# Mutating a nanobody against a PARP-type domain-containing protein

The target is a PARP-type domain-containing protein from a Candidatus Rokubacteria bacterium: MNTQEALRRLIRRKLSDGRLPSDRIPTVWGTPSDGEKCDACDSILAKDQLLMEGTSLAGGRPVQFHVTCFQIWDEERRVLDGEAHRSSS

The starting binder is a 116-residue nanobody, numbered sequentially: QVQLQESGGGLVQAGGSLRLSCAASGNSFSSLLMGWYRQAPGKEREFVAGILNDYSFSADSVKGRFTISRDNAKNTVYLQMNSLKPEDTAVYYCAAEDPLTGEKYWGQGTQVTVSS

Predicted starting complex, target first:
Amino acid sequence: MNTQEALRRLIRRKLSDGRLPSDRIPTVWGTPSDGEKCDACDSILAKDQLLMEGTSLAGGRPVQFHVTCFQIWDEERRVLDGEAHRSSS
Amino acid sequence: QVQLQESGGGLVQAGGSLRLSCAASGNSFSSLLMGWYRQAPGKEREFVAGILNDYSFSADSVKGRFTISRDNAKNTVYLQMNSLKPEDTAVYYCAAEDPLTGEKYWGQGTQVTVSS
């Protein structure tokens, strides 16, 4: 199994069960990691690895990601949003 | 492969402004995480600002003063630096990262010197 494929499946599951927000994050901050945990993959970011973080439009607590996890989350949440629009029409 | 070429560095007075450019060659420019890093003498290279898709973001130390933008038609990313301080003096590097594979590419750097 492709590592990226496994990560994408995990993120899709977390979107479906609400562990990750499905709304856009309007403002993103970048900072070098000091051992934070990625909310997508649950792994610890390496020291000085870029941490992307922010709060979705729905509000709630901030989420934080690896760059790769953020990209996959953003792709998958858009797919989920597109599916919701098609179903309601 | 991606090749990056920075330009626009120079000497500027404190409180002044400068605009850096980074021209990229290669495929898929619009899908890359484009960013700027800087390294002052004797210090580690640090993140300054990045742009991924329609998200732009910056380090806290430059928030409100530096703005990153890109022009996909020209395969170019820009760093607008306002309200410059002597502590912004560094070599500024353009960087590209494939957000899905994590592969990184670096430019050769451009010097920015802010005099008091």

The site spans the target's strands around Gly30 and Leu50 and the helix carrying Val67, Phe70 and Asp74. The binder meets it through its CDR loops, chiefly CDR2 and CDR3, and framework residues such as Phe47. All structures and binding changes come from computational prediction, not measurement. Each trial mutates the parent, the best design so far.

## 1. P99T

Binder Pro99, in CDR3, lies against target Gln71 and hydrogen-bonds through its backbone to Thr68. Set against the parent, the variant shows inferior predicted binding and is dropped. It has no reliable placement, perhaps because proline's ring helps shape the loop.

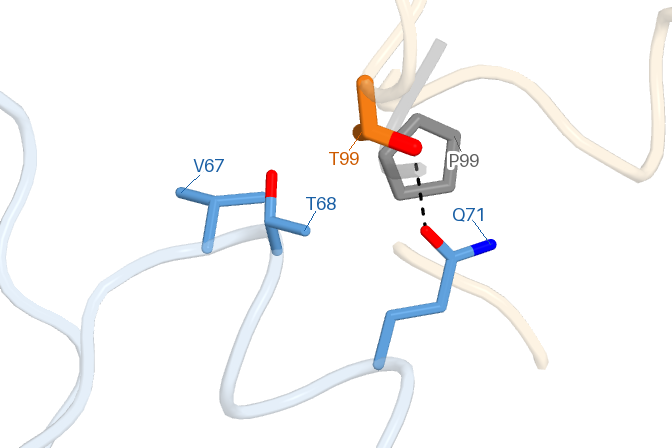
P99T near target Val67, Thr68 and Gln71, with the old side chain gray, the new one orange and target residues blue. These views use one predicted model apiece and draw its polar contacts as dashes; the discussion ignores those that don't recur across predictions.

## 2. S28G/E97Q

Binder Ser28, in CDR1, makes no steady contact, and Glu97, in CDR3, grazes target Val67. The variant is expected to bind about as tightly as the parent, which stays. Contacts are unchanged, suggesting that neither side chain matters much in this pose.

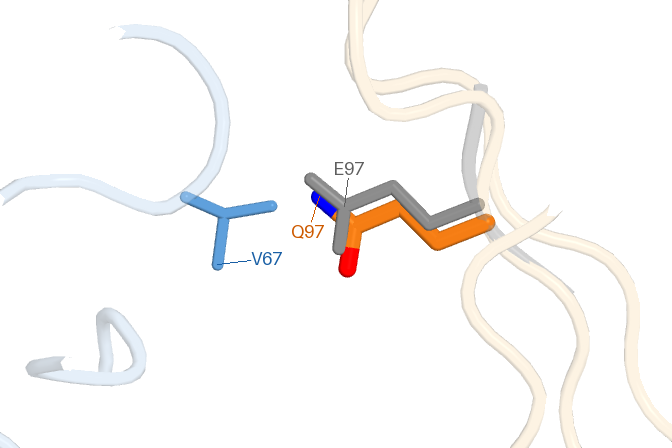
E97Q beside target Val67.

## 3. Y55P

Binder Tyr55, in CDR2, contacts target Val28, Phe70 and Asp74 and hydrogen-bonds to Asp74 and Arg77. In the modelled complex, the variant binds more favorably and becomes the parent.

Pro55 keeps only Phe70, and the binder shifts. Its Leu33, Phe47 and Leu52 gain target Leu50, Pro32 and Val67, respectively, while losses include binder Asp54's salt bridge to Arg78. The new hydrophobic packing apparently outweighs the lost polar bonds.

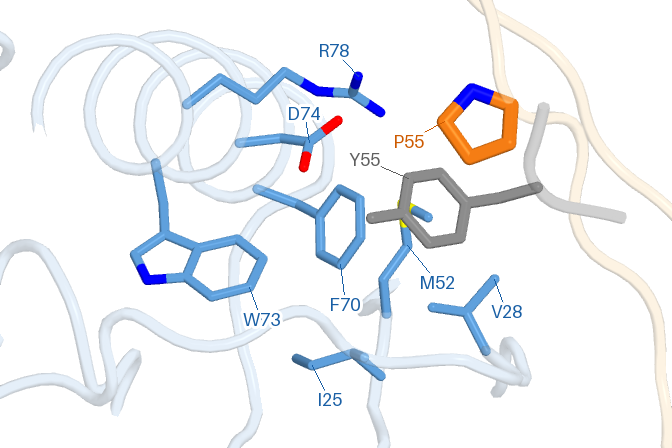
Y55P with target Val28, Met52, Phe70 and Asp74.

## 4. N53G/D54G/E97Q/G102K

Binder Asn53 hydrogen-bonds to target Gln71, which Asp54 brushes. Binder Glu97 now lies against target Gln49 and Leu50, bonding to the latter's backbone, and Gly102 skims Gln49. These mutations are predicted to make the binder stick far less tightly, and are discarded. No dependable pose emerges, and the cause cannot be assigned to one mutation.

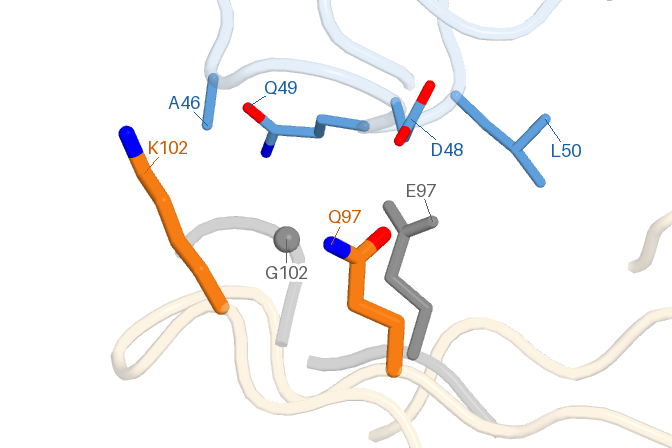
E97Q/G102K laid onto the parent's pose, near target Asp48, Gln49 and Leu50.

## 5. L52F/S58W

In CDR2, binder Leu52 contacts target Val67 and Gln71, and Ser58 forms a backbone-to-backbone hydrogen bond with target Gly30. The pair is predicted to be highly detrimental and is rejected.

Phe52 keeps its partners, but the Gly30 bond disappears, and binder Leu33 and Phe57 lose target Val67. In this parent, the added bulk may unseat the loop.

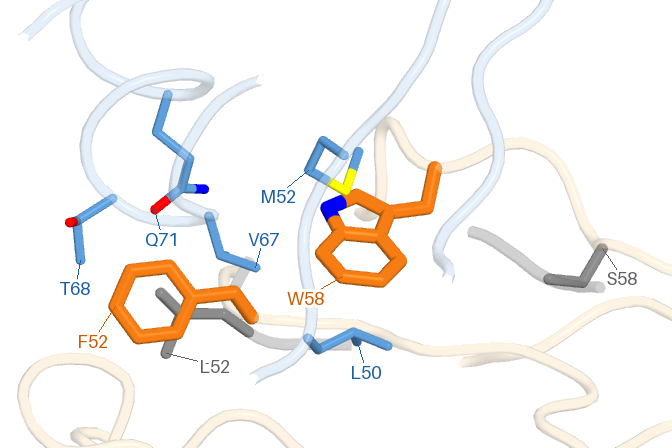
L52F/S58W with target Leu50, Met52, Val67 and Gln71.

## 6. L52S/P55M/S58A/E97D

Binder Leu52 and Pro55 rest on the target helix, while Ser58 and Glu97 bond to the strands. Compared with the parent, computed binding is far inferior, so the parent stands. The model cannot place the variant confidently. Shortening residues 52 and 97 could weaken both sides of the interface, though neither change is isolated.

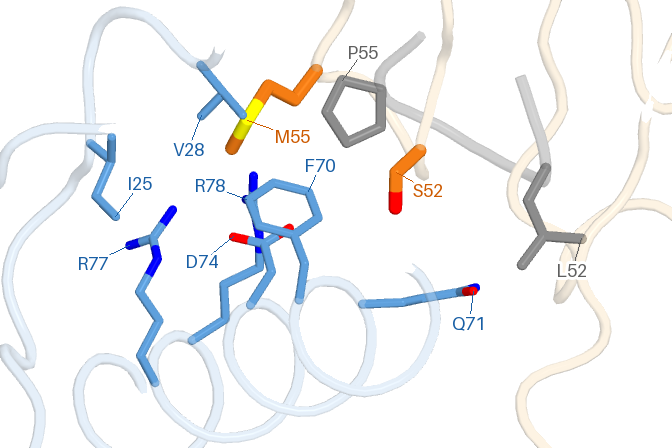
P55M/L52S with target Phe70, Gln71 and Asp74.

## 7. N53G/S56P/S58W/L100Y

Binder Asn53 bonds to target Gln71 and Ser58 to Gly30, while Ser56 lightly touches target Val28 and Leu100 grazes Gln49 and Thr68. By prediction, the variant binds more tightly, and all four mutations are carried forward.

Binder Tyr100 rests on target Thr68 and bonds through its backbone to Gln49, and Trp58 retains the Gly30 bond. Gly53 gives up the Gln71 bond, and binder Lys63 loses target Val28 and Trp29. Glycine and proline may reshape CDR2 favorably, but no single mutation can be credited.

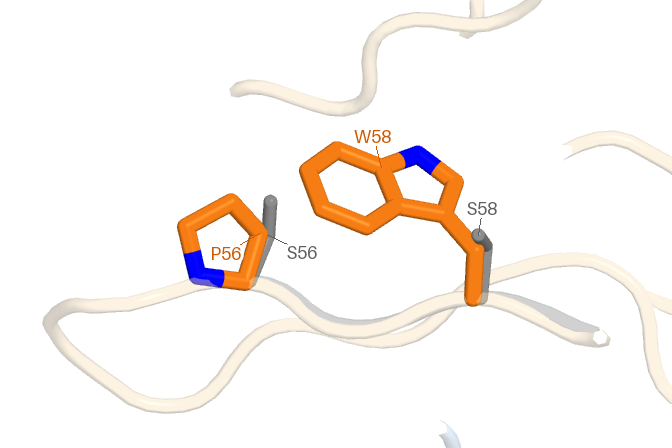
S58W/S56P, with no target residue close enough to be drawn.

## 8. G53N/P55Y/D98E/G102T

Binder Pro55 contacts target Phe70, Gly53 and Gly102 skim Gln71 and Gln49, and Asp98 has no steady partner. In simulation, the variant binds much less favorably and is dropped.

Tyr55 hydrogen-bonds to target Asp74, Arg77 and Arg78, but the binder shifts and loses the packing gained in trial 3, which probably costs more than those bonds return.

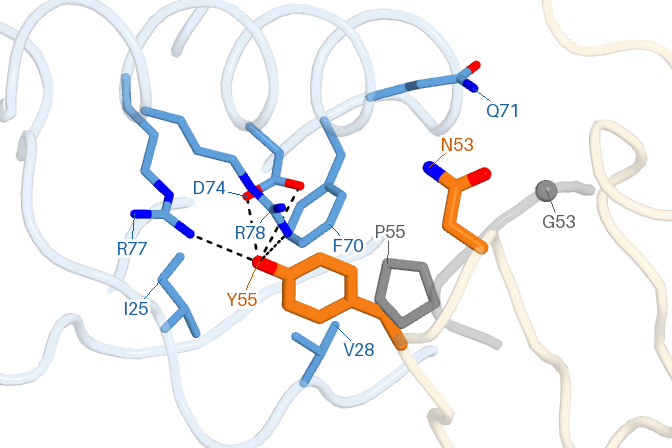
P55Y/G53N with target Phe70, Gln71, Asp74, Arg77 and Arg78.

## 9. L52Y/P55Y/E97L/P99L

Binder Leu52 and Pro55 face the helix, Glu97 bonds to target Leu50, and Pro99 contacts Thr68 while its backbone bonds to Gln49. The model has this variant sticking far less tightly, and it is set aside. Its placement is uncertain. Leucine cannot reproduce Glu97's side-chain hydrogen bond, one of several possible causes.

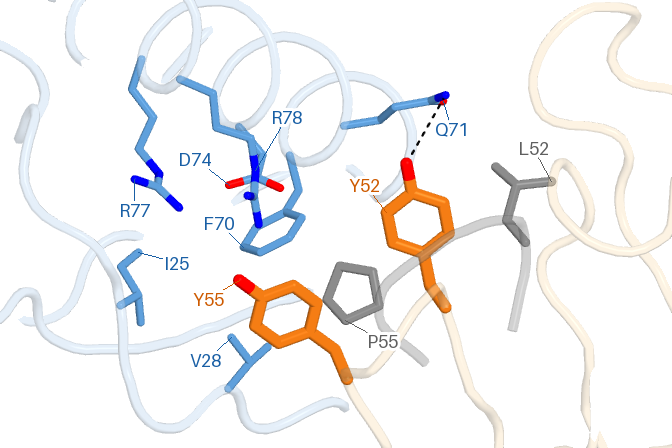
P55Y/L52Y with target Phe70, Gln71, Asp74 and Arg77.

## 10. F57I

Binder Phe57, in CDR2, nestles among target Gly30, Leu50, Met52 and Val67. The mutation is predicted to be detrimental and is not kept.

Ile57 loses Gly30, binder Glu97 loses its packing against Leu50, and Tyr100 loses its Gln49 bond. A broad aromatic ring probably fills this hydrophobic patch better than a branched chain.

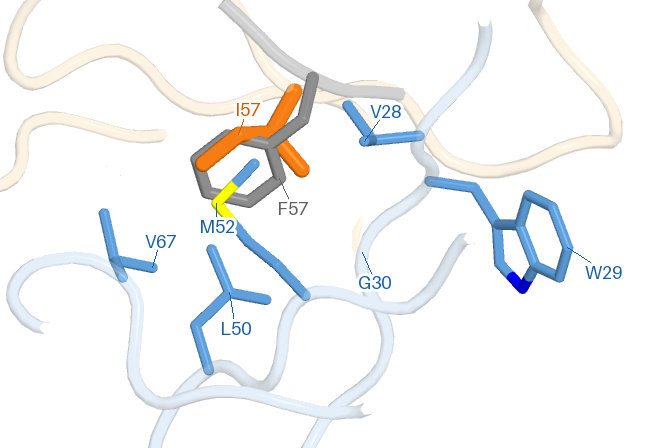
F57I among target Gly30, Leu50, Met52 and Val67.

## 11. L33G/L52F/F57Y/K104R

Binder Leu33, Leu52 and Phe57 surround target Val67, with Leu33 and Phe57 also reaching Leu50. Binder Lys104 hydrogen-bonds to the backbone of target Asp48. Against the parent, predicted binding is far inferior, and the variant is rejected. No convincing pose results. Removing Leu33's side chain could hollow out the hydrophobic core, although the other mutations may contribute.

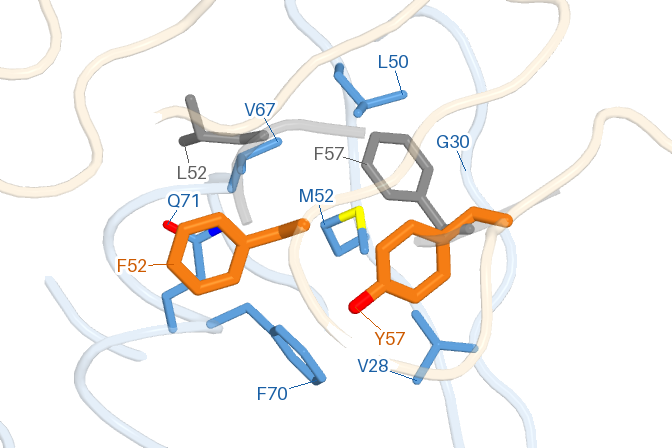
F57Y/L52F with target Gly30, Leu50, Met52 and Val67.

## 12. P55Y

Binder Pro55 touches target Phe70. Taken alone, P55Y is expected to bind far less tightly, so the parent remains.

Tyr55 bonds to target Asp74 and Arg77, but the pose shifts. Binder Leu33, Phe47 and Leu52 again lose Leu50, Pro32 and Val67, and binder Glu44 approaches the like-charged target Asp48. With leucine at 52, tyrosine seems to draw the binder into a poorer position.

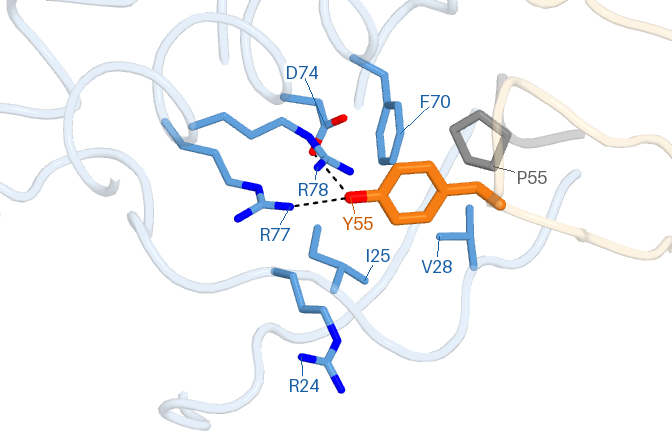
P55Y with target Val28, Phe70, Asp74 and Arg77.

## 13. L52Y/D54M/F57Y/P99F

Binder Leu52 and Phe57 share target Val67, Asp54 brushes Gln71, and Pro99 contacts Thr68 and Gln49. The simulated variant binds much less favorably and is discarded. It lacks a trustworthy pose. Hydroxyls at 52 and 57 may suit the nonpolar surface poorly, but their effect is inseparable from the other changes.

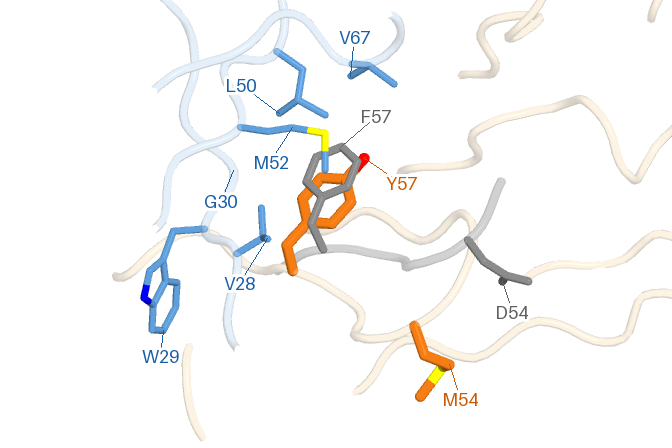
F57Y/D54M with target Gly30, Leu50, Met52 and Val67.

## 14. E97K

Binder Glu97 lies along target Gln49 and Leu50 and bonds to the Leu50 backbone. Put simply, E97K is predicted to make the binder stick far less tightly, and it is rejected.

The model finds no secure placement. Glutamate probably accepts a hydrogen bond from the backbone NH, which lysine cannot do. The tolerance for glutamine in trial 2 came before this contact formed.

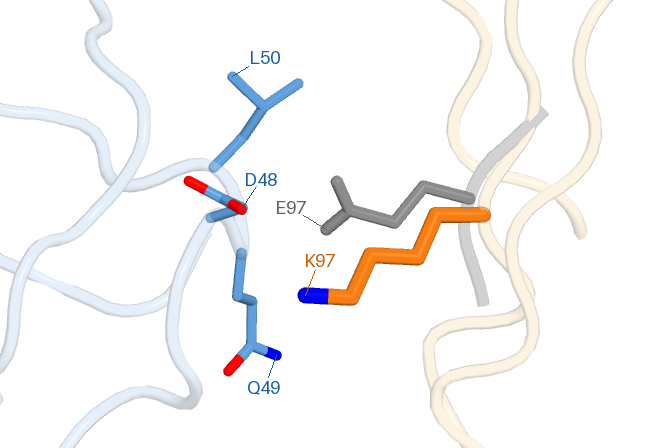
E97K laid onto the parent's pose, beside target Asp48, Gln49 and Leu50.

## 15. G53F/F57M

Binder Gly53 skims target Gln71, and Phe57 covers Gly30, Leu50, Met52 and Val67. The pair is computed to be detrimental and is dropped.

Phe53 settles against Gln71, which binder Leu52 loses, and Met57 no longer reaches target Leu50. This fits a preference for phenylalanine at 57, though Phe53 may share responsibility.

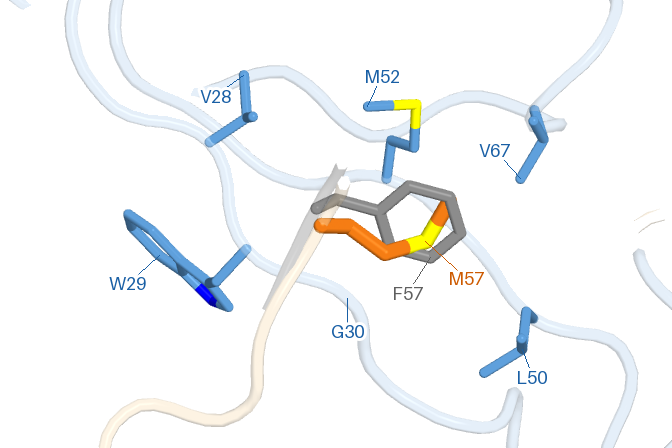
F57M among target Gly30, Leu50, Met52 and Val67.

## 16. L52F/P55Y

Binder Leu52 contacts target Val67 and Gln71, and Pro55 contacts Phe70. Set against the parent, the variant shows superior predicted binding and replaces it.

Phe52 adds target Thr68, while Tyr55 lies against Phe70, Gln71 and Asp74 and bonds to Asp74. Binder Phe57 gains target Val28, and Lys63 regains Trp29. Only Phe52 separates this variant from trial 12, so its ring probably holds the pose while tyrosine extends the interface. Background seems to matter, since Phe52 also appears in the poorer variants of trials 5 and 11.

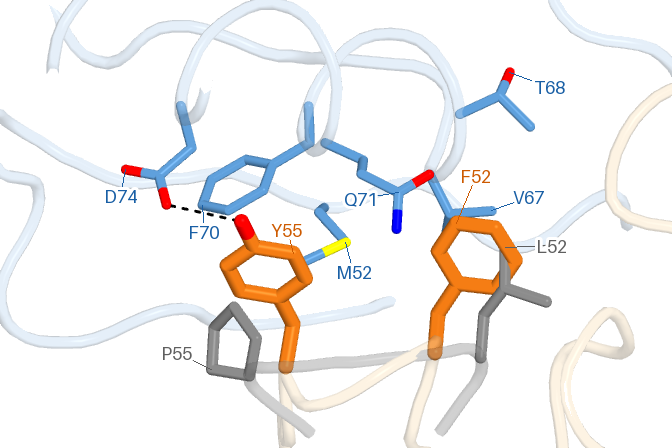
P55Y/L52F with target Val67, Thr68, Phe70, Gln71 and Asp74.

## 17. Y100L

Binder Tyr100 rests on target Thr68 and bonds through its backbone to Gln49. The variant is expected to bind about as tightly as the parent, which is retained. Leu100 loses Thr68 but preserves the backbone bond, suggesting that the ring adds little.

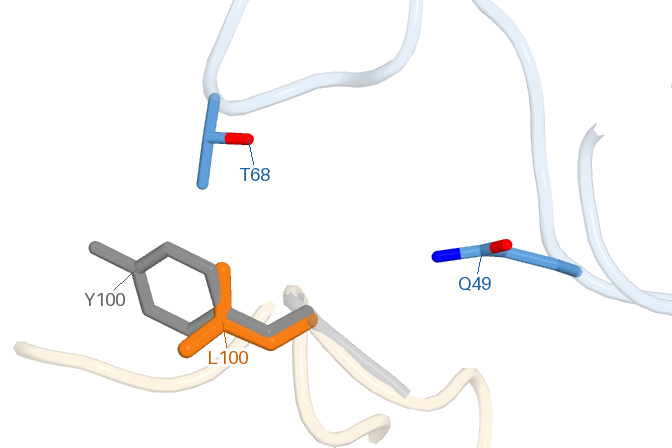
Y100L beside target Gln49 and Thr68.

## 18. Y55I

Binder Tyr55 contacts target Phe70 and Gln71 and bonds to Asp74. In the modelled complex, the variant binds about as favorably, and the parent stays.

Ile55 contacts target Met52 and Phe70, while binder Phe57 loses Val67. The Asp74 bond appears dispensable, perhaps offset by the new nonpolar contact.

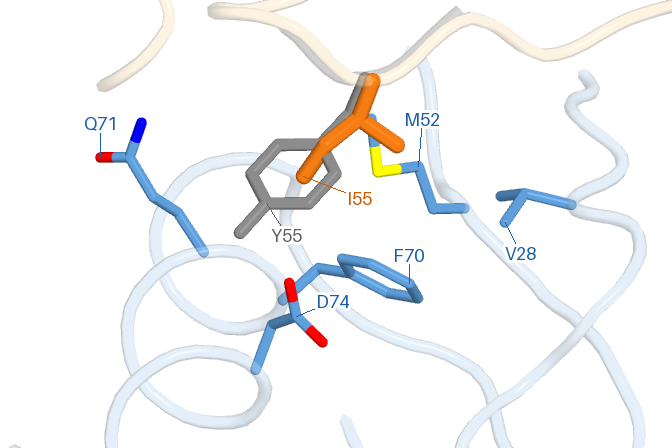
Y55I with target Met52, Phe70, Gln71 and Asp74.

## 19. Y55F/A59M

Binder Tyr55 lies on the helix and bonds to target Asp74, while Ala59 grazes target Trp29 and Gly30. The pair is predicted to make the binder stick far less tightly and is discarded.

Phe55 still touches Phe70 and Asp74 but cannot form the bond, Met59 only brushes Gly30, and binder Tyr100 loses its Gln49 bond. Because isoleucine is tolerated at 55, the missing hydroxyl seems an insufficient explanation. Met59 may contribute, but is not tested alone.

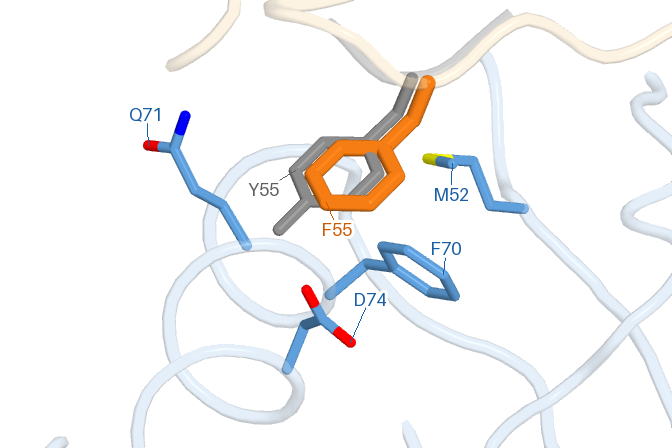
Y55F with target Met52, Phe70, Gln71 and Asp74.

## The final design

The best design comes from trial 16: QVQLQESGGGLVQAGGSLRLSCAASGNSFSSLLMGWYRQAPGKEREFVAGIFGDYPFWADSVKGRFTISRDNAKNTVYLQMNSLKPEDTAVYYCAAEDPYTGEKYWGQGTQVTVSS

It carries L52F/N53G/S56P/S58W/L100Y, with Tyr55 restored. Its modelled interface is confident, and its predicted binding is far better than the starting design's.

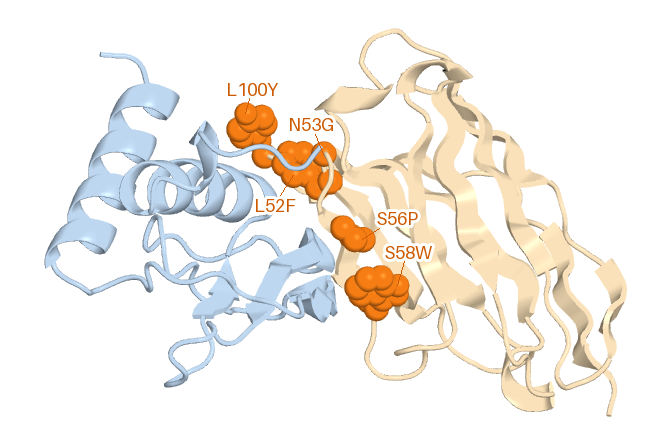
The final complex, with the target pale blue, the binder pale orange and side chains that differ from the start as orange spheres.

## What this target wants from a binder

The predictions favor a hydrophobic center, with binder Leu33, Phe47, Phe52 and Phe57 covering the surface around target Gly30, Leu50, Met52 and Val67. Phenylalanine is the best residue tried at 57. Position 55 should reach target Phe70: proline suits it alongside Leu52, and tyrosine or isoleucine alongside Phe52.

Hydrogen bonds to the target's backbone border this center, from binder Glu97 to Leu50, Lys104 to Asp48 and the backbone of residue 58 to Gly30. The backbones of binder residues 99 and 100 bond to target Gln49. Proline is preferred at 99, while 100 accepts tyrosine or leucine.

The predictions disfavor reversing the charge at 97, replacing Phe57 with an aliphatic residue, and gaining bonds to target Arg77 and Arg78 at the expense of the central packing.